# Fitting an antibody to a Cro/CI family transcriptional regulator

A protein surface that mixes charged, polar and nonpolar groups poses a chemical problem: a binder must cover it while replacing the hydrogen bonds that water would otherwise supply. Here that surface spans helices and loops of a Cro/CI family transcriptional regulator from Enterobacterales, and the binder is an antibody Fv.

Target sequence: MLKRDLISHFGTATAAAKALGVSKSTVSLWKEIVPWQYALLAEKQTDGALTFDSKSYDKTNESAA

Starting design: VH: QVQLVQSGAEVKKPGSSVKVSCKASGGTSTDYTIHWVRQAPGQGLEYLGYIYIGKGNTNYNEKFKGRVTITADKSTSTAYMELSSLRSEDTAVYYCARRESGYPGISLAYWGQGTMVTVSS VL: DVVMTQSPLSLPVTLGQPASISCRSSQSLLSYNGDNLLYWFQQRPGQSPRRLIYKASNRDSGVPDRFSGSGSGTDFTLKISRVEAEDVGVYYCMQGLFYPPTFGQGTKLEIK

The two are predicted to dock like this:
Amino acid sequence: MLKRDLISHFGTATAAAKALGVSKSTVSLWKEIVPWQYALLAEKQTDGALTFDSKSYDKTNESAA
Amino acid sequence: QVQLVQSGAEVKKPGSSVKVSCKASGGTSTDYTIHWVRQAPGQGLEYLGYIYIGKGNTNYNEKFKGRVTITADKSTSTAYMELSSLRSEDTAVYYCARRESGYPGISLAYWGQGTMVTVSS
Amino acid sequence: DVVMTQSPLSLPVTLGQPASISCRSSQSLLSYNGDNLLYWFQQRPGQSPRRLIYKASNRDSGVPDRFSGSGSGTDFTLKISRVEAEDVGVYYCMQGLFYPPTFGQGTKLEIK
């Protein structure tokens, strides 16, 4: 899940952070990819409008929030 | 199959509030999104926002400037949309809608019958 | 917000003739998965909207095969190969990629 797609769905980084139960500063620290735990949460909370793609996380699983 | 049943028509005065209900039935999940869309008489469709029934998190269209509040009661599978500080231009049919699973994006597959809200002095 | 522009806004058609409705978005609707998140709805007089087409080109169940969707990126088309009397109503395109989802102005299809 790209951070830009998460932000586009919620409109702002602040709105995305609120939806995921984290601070805006936490979202700002993420690089291009949403951490896999929050990607799964976003997929559930958007009823699949945002999707988790396991291929994006084969190399980044150690970056848990 | 998924069915969405909305509350009945309402007539309101300017400056008041209205609360429309949407009861979802069918399907196998209790954790899904309910979306709200309105249509003024003879006009197009306008998106208001959604709620995720599970956690209760919402996302609103900024155009309503905090006048819309969407809530849910998970135990009854019912979503509510409240619009405050009503104006005559808020006269519209209000629809609830639901996604289907299986692909990304906001895809409004299932629609309620609509609720007419008339705002008149 | 992504602006959705439909053309024409009024579409009088002779029964049995084809009809074509254009929808243009101000931004590409192509998702990273390769799907165009563009939807077509039909609203018959006095009814709720009904989805006809999802992901630009896929017909919903129970939608007659005379309806077809095409296009990619910013330019999309809904075609009706042979217009029937039951096709009278307003047709909307909608994008579902960017928040908030936004609709075209609608195209009113009428029989001449």

All structures are predicted, and effects on binding are computed from their interfaces rather than measured. Numbering runs sequentially along each chain, not by an antibody scheme. Antibody residues are marked heavy or light, and unmarked residues belong to the target. Each variant is made from, and compared with, the running best.

## Serine, leucine and serine in place of heavy Tyr50, Tyr52 and Asn59

The starting design has no reliable placement on the target, so these CDR-H2 residues have no assignable partners. Replacing them with serine, leucine and serine, respectively, is a predicted loss. The variant cannot be placed reliably either, leaving the cause unknown.

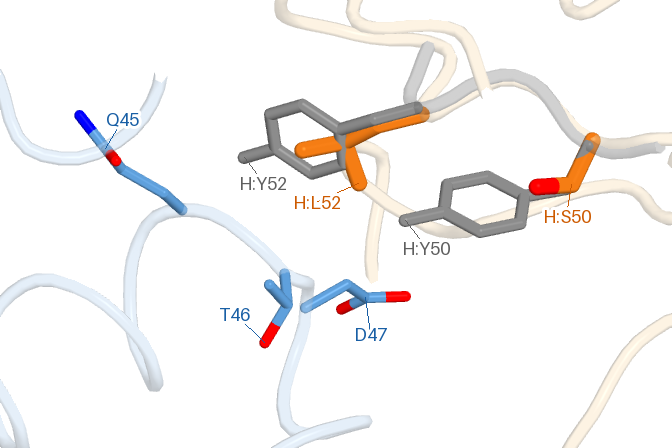
Serine and leucine (orange) in place of heavy Tyr50 and Tyr52 (gray), with the target's Gln45, Thr46 and Asp47 (blue) and the old binder laid onto the new pose. These views use one predicted model apiece and draw its polar contacts as dashes; only those that persist from model to model count as bonds in the text.

## Leucine, glutamate and phenylalanine in place of heavy Tyr50, Tyr52 and Asn59

The same positions now receive an aliphatic, an acidic and an aromatic side chain. This variant is predicted to bind worse, and its pose remains uncertain. Both sets of mutations remove the tyrosine rings, which may matter, but neither isolates them.

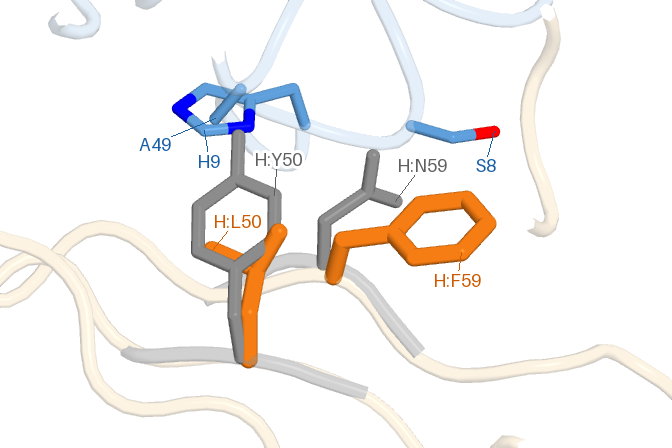
Leucine and phenylalanine in place of heavy Tyr50 and Asn59, with Ser8, His9 and Ala49, the old binder overlaid on the new pose.

## Histidine in place of light Phe98

Light Phe98 in CDR-L3, also without assignable contacts, gives way to a smaller, polar ring. The result is a better predicted binder and becomes the running best. A well-defined pose emerges in which the histidine hydrogen-bonds to Ser8. Phenylalanine's ring cannot form that bond, which plausibly helps to settle the complex.

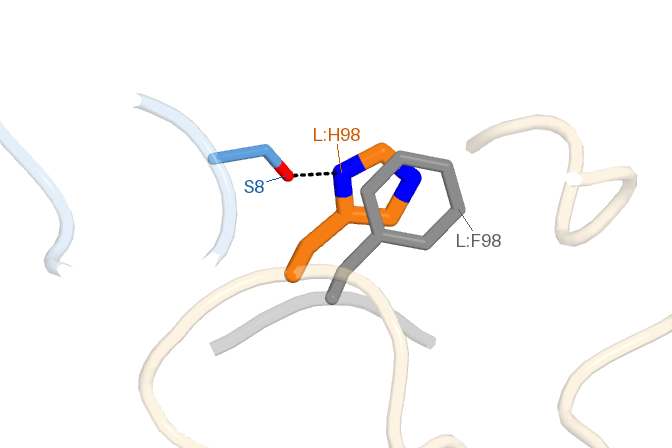
Histidine in place of light Phe98, beside Ser8.

## Proline in place of heavy Ile106

Heavy Ile106 in CDR-H3 rests against His9. Proline here brings a large predicted loss, and the antibody no longer takes a dependable position. This pose may rely on the isoleucine's packing, or on a loop shape that proline disfavors.

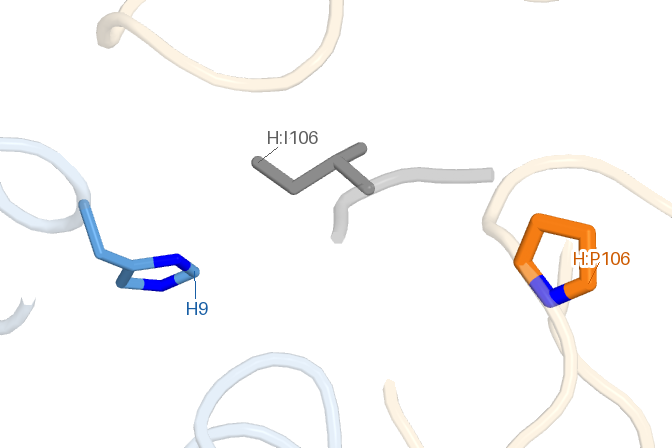
Proline in place of heavy Ile106, with His9, the variant overlaid on the earlier pose.

## Serine in place of light Gly96

Light Gly96 in CDR-L3 makes no consistent contact with the target. Serine is predicted to be damaging and leaves the pose uncertain. The effect may be indirect, since glycine fits tight spaces and backbone angles that other residues do not.

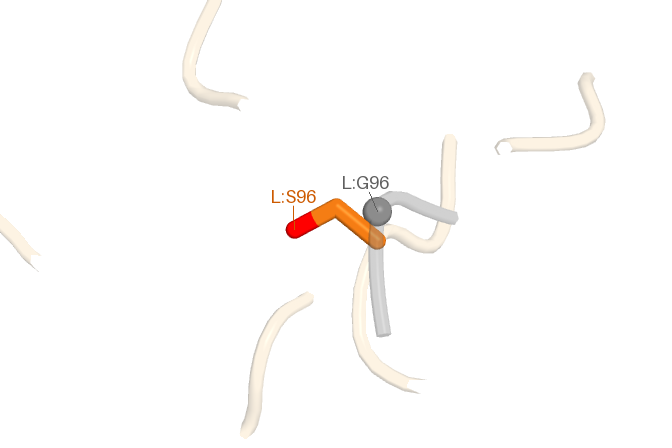
Serine in place of light Gly96, with no target residue near enough to draw.

## Serine, asparagine and proline in place of heavy Thr28, Thr33 and Ile106

In CDR-H1, heavy Thr28 has no lasting partner, while heavy Thr33 lies against Thr46 and Asp47, bonding to the latter through its own backbone. Heavy Ile106 touches His9. Together, the three mutations are predicted to be advantageous, and all enter the running best.

The antibody shifts on the target. Heavy Asn33 sits against Gln45 and hydrogen-bonds to Asp47 and the backbone of Lys44 and Gln45. Heavy Asp31 gains packing and a salt bridge with Lys44, and heavy His35 bonds to Asp47. In exchange, heavy Tyr50 releases His9 and heavy Asn59 releases the Phe10 backbone. Heavy Ser28 stays unengaged, and heavy Pro106 only grazes Asp47.

Asparagine's amide, both donor and acceptor, seems suited to this helix end, although no single mutation can be credited. Proline, damaging alone, is apparently accommodated in the new setting.

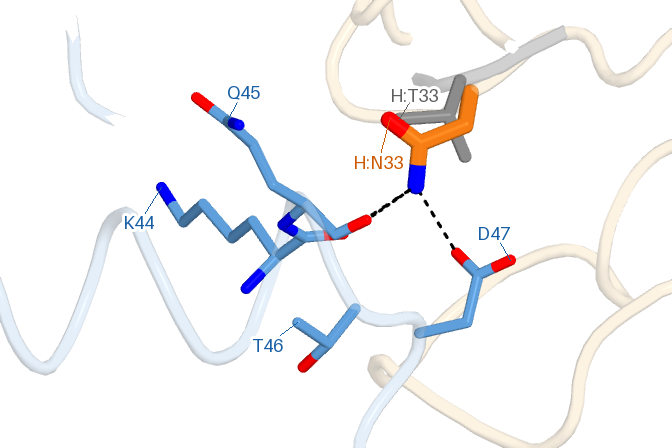
Asparagine in place of heavy Thr33, with Lys44, Gln45, Thr46 and Asp47, the old binder overlaid on the new pose.

## Lysine in place of heavy Pro104

Heavy Pro104 in CDR-H3 only brushes Glu43. With lysine, the design is predicted to bind far better and becomes the running best. The new residue forms a backbone-to-backbone hydrogen bond with Asp47, and heavy Tyr103 settles against Glu43, Asp47 and Gly48. Hydrogen bonds from heavy Asn57 to Gln45 and heavy Ser107 to Asp47 disappear. Replacing proline frees the backbone and restores its amide hydrogen, which may matter more than the added charge.

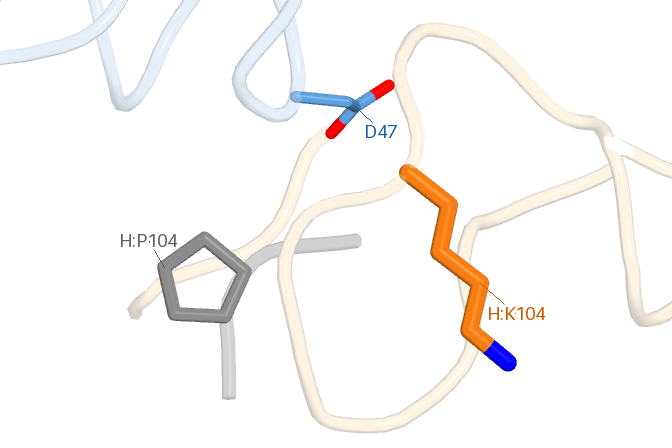
Lysine in place of heavy Pro104, with Asp47, the old binder overlaid on the new pose.

## Glycine in place of heavy Asp31

Heavy Asp31 lies against Lys44 and forms a salt bridge with it. Glycine makes a much poorer predicted binder. The position loses its hold on the target, while heavy Asn57 regains its bond to Gln45 and heavy Lys65 approaches the similarly charged Lys18. Losing the charge pair is the likeliest cause, perhaps compounded by that repulsion.

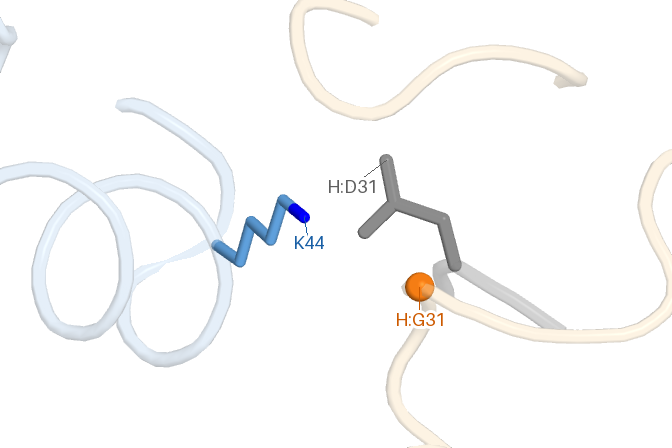
Glycine in place of heavy Asp31, beside Lys44.

## Phenylalanine in place of light Tyr99

Light Tyr99 in CDR-L3 packs against His9 and Phe10, and its backbone bonds to that of His9. Removing its hydroxyl is predicted to be tolerated, with little change, so the running best stands. Phenylalanine keeps the backbone bond and the Phe10 contact, though packing against His9 lapses, as does that of heavy Asp31 against Lys44. The hydroxyl appears dispensable.

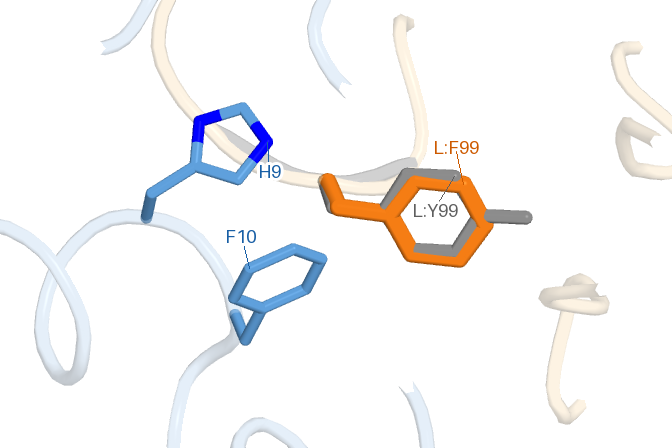
Phenylalanine in place of light Tyr99, with His9 and Phe10.

## Histidine in place of light Tyr99

The tyrosine against His9 and Phe10 next becomes histidine. This variant is predicted to bind worse. Both packing partners and the backbone bond remain, so the contacts alone do not explain the loss. A smaller, more polar ring may cover this aromatic patch less well.

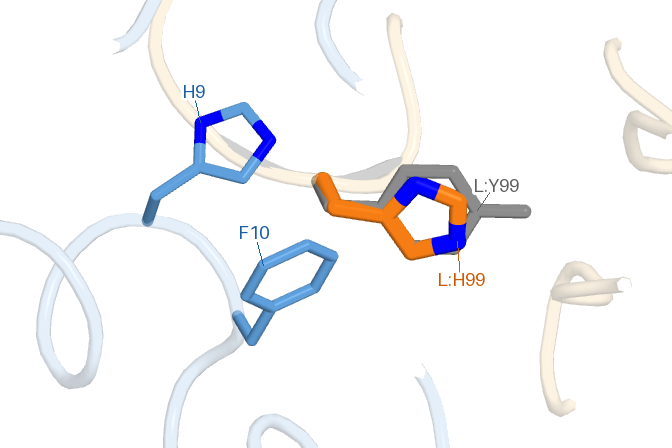
Histidine in place of light Tyr99, with His9 and Phe10.

## Lysine in place of heavy Gly105

Heavy Gly105 in CDR-H3 shares a backbone-to-backbone hydrogen bond with Asp47. Lysine leaves predicted binding about level and is not retained. It merely skims Asp47, heavy Arg99 loses its salt bridge to that residue, and heavy Tyr103 withdraws from Glu43 and Asp47. However, heavy Lys104 gains a salt bridge with Glu43 and heavy Ser107 bonds to Asp47, so the changes seem to cancel.

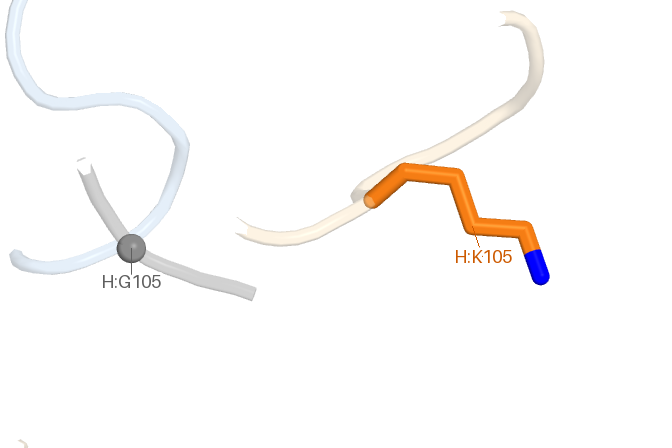
Lysine in place of heavy Gly105, the old binder overlaid on the new pose, with no target residue near enough to draw.

## Leucine in place of light Tyr99

Here a branched aliphatic side chain replaces the ring that meets His9 and Phe10. The predicted loss is large. Leucine nonetheless touches both residues and preserves the backbone bond. Hydrophobicity alone seems insufficient, perhaps because a flat ring fits these neighbors more closely.

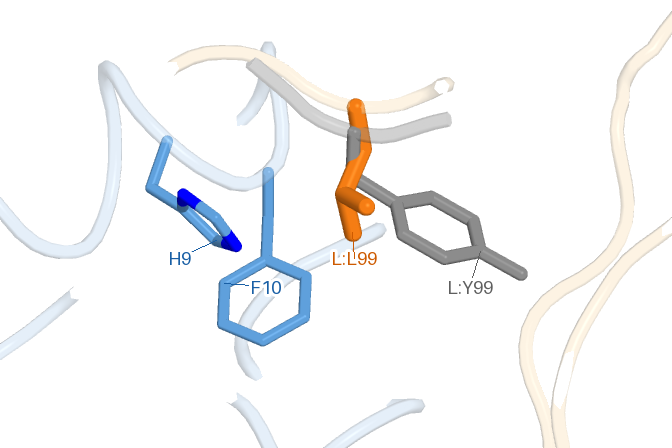
Leucine in place of light Tyr99, with His9 and Phe10.

## Aspartate in place of heavy Gly105

This mutation puts an acid where glycine bonds to the Asp47 backbone. It is predicted to be severely damaging. Aspartate finds no stable partner, heavy Lys104 loses its backbone bond to Asp47, and heavy Tyr103 leaves Asp47 and Gly48. Since the larger lysine is tolerated, repulsion from Asp47 and perhaps Glu43 is a likelier cause than bulk.

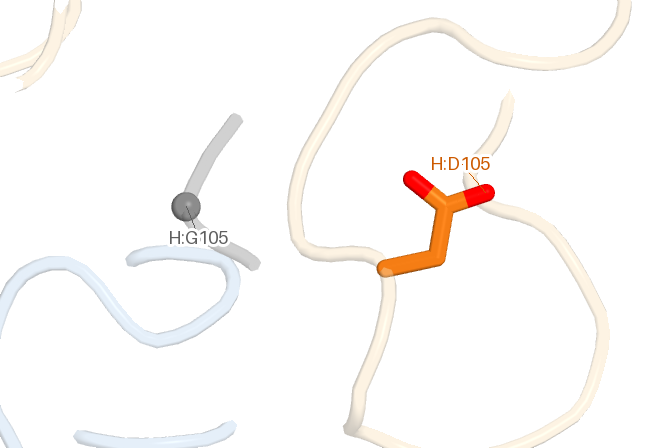
Aspartate in place of heavy Gly105, the old binder overlaid on the new pose, with no target residue near enough to draw.

## Lysine in place of heavy Asn33

Heavy Asn33 hydrogen-bonds to Asp47 and the backbone of Lys44 and Gln45. The lysine variant is predicted to bind far worse and has no trustworthy pose. Although its charge complements Asp47, lysine is probably too long for this space, and its side chain cannot accept hydrogen bonds.

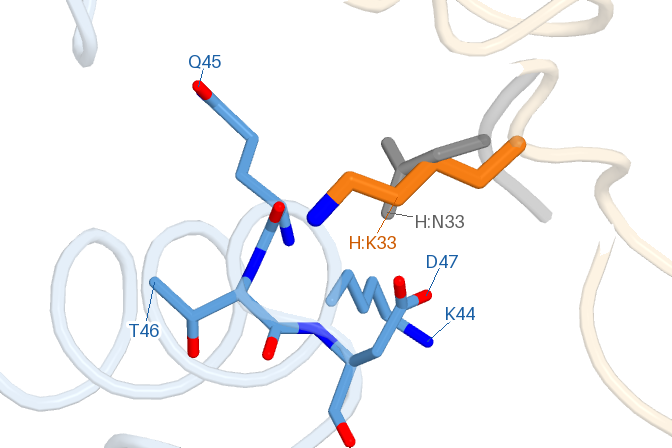
Lysine in place of heavy Asn33, with Lys44, Gln45, Thr46 and Asp47, the variant overlaid on the earlier pose.

## Glutamine, tyrosine and methionine in place of heavy Tyr50, heavy Asn57 and light Leu37

Heavy Tyr50 and heavy Asn57 both lie against Gln45, the former hydrogen-bonding to it and the latter to the Ala19 backbone. Light Leu37 in CDR-L1 touches Ala49. Changing all three yields a much poorer predicted binder.

The glutamine scarcely reaches Gln45, the new tyrosine rests on Leu20, Gly21 and Leu41, and the methionine keeps Ala49. Heavy Asn33 also loses its contacts with Gln45 and Asp47. Disruption of the network around Gln45 probably accounts for the loss, but the mutations' shares cannot be separated.

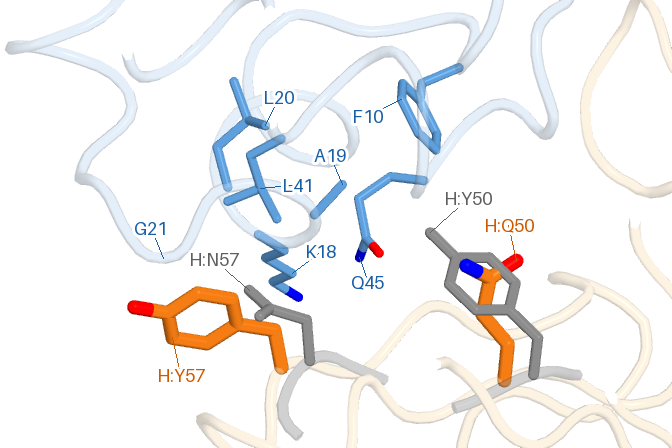
Glutamine and tyrosine in place of heavy Tyr50 and Asn57, with target residues including Ala19, Leu20, Gly21, Leu41 and Gln45.

## Tryptophan in place of light Tyr99

A larger, fused ring system replaces the tyrosine on His9 and Phe10. The outcome is a predicted loss. Packing and the backbone bond persist, while heavy Lys65 moves near the positive Lys18. That repulsion or an awkward fit of the indole may contribute, though the local contacts offer no clear explanation.

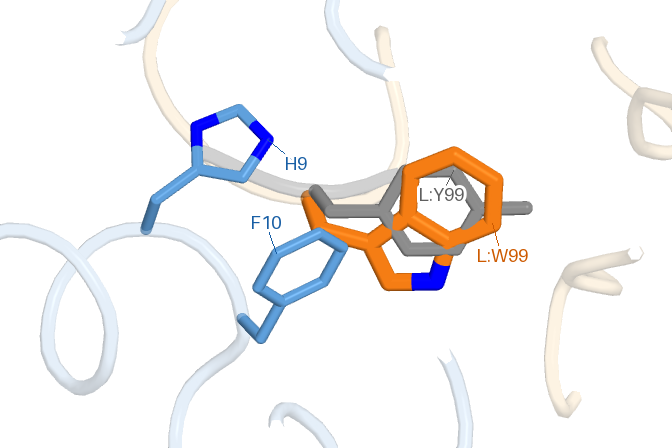
Tryptophan in place of light Tyr99, with His9 and Phe10.

## The resulting design and what the target favors

The best design overall carries histidine in place of light Phe98, and serine, asparagine, lysine and proline in place of heavy Thr28, Thr33, Pro104 and Ile106. It is predicted to bind far better than the start, through a confidently modelled interface.

Final design: VH: QVQLVQSGAEVKKPGSSVKVSCKASGGSSTDYNIHWVRQAPGQGLEYLGYIYIGKGNTNYNEKFKGRVTITADKSTSTAYMELSSLRSEDTAVYYCARRESGYKGPSLAYWGQGTMVTVSS VL: DVVMTQSPLSLPVTLGQPASISCRSSQSLLSYNGDNLLYWFQQRPGQSPRRLIYKASNRDSGVPDRFSGSGSGTDFTLKISRVEAEDVGVYYCMQGLHYPPTFGQGTKLEIK

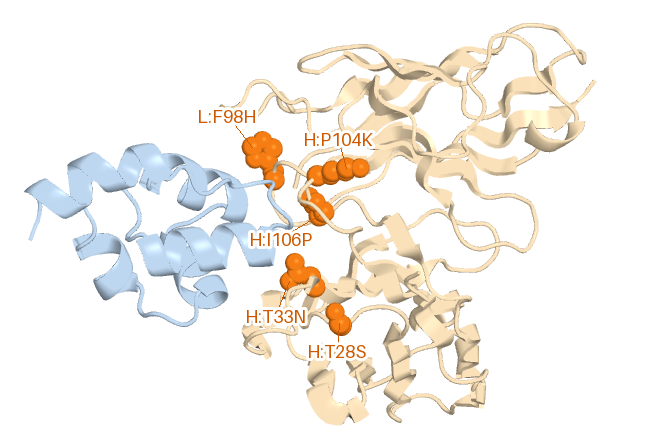
The whole final complex, with the target pale blue, the binder pale orange and side chains that differ from the start as orange spheres.

The predictions favor a polar grip on Lys44, Gln45 and Asp47. An acid at heavy position 31 pairs with Lys44, a compact amide at heavy position 33 bonds to the helix end, and heavy His35 and heavy Arg99 engage Asp47. The backbones of heavy Lys104 and heavy Gly105 meet that of Asp47. Around this center, heavy tyrosines 50, 52 and 103 supply aromatic packing, and heavy Asn57 reaches the Ala19 backbone.

On the light chain, the predictions favor tyrosine or phenylalanine at position 99, beside His9 and Phe10. Histidine is preferred to phenylalanine at light position 98, although its early bond to Ser8 is not among the final contacts. Light Tyr32, light Asn33, light Leu37 and light Leu97 extend the interface to Asp5, Thr51, Ala49 and His9, respectively.

The predictions disfavor stripping the side chain from heavy Asp31, lysine at heavy position 33, proline at heavy position 104, an acid at heavy position 105, and leucine, histidine or tryptophan at light position 99. Every combination that removes heavy Tyr50 is also a predicted loss, though that residue is never changed alone.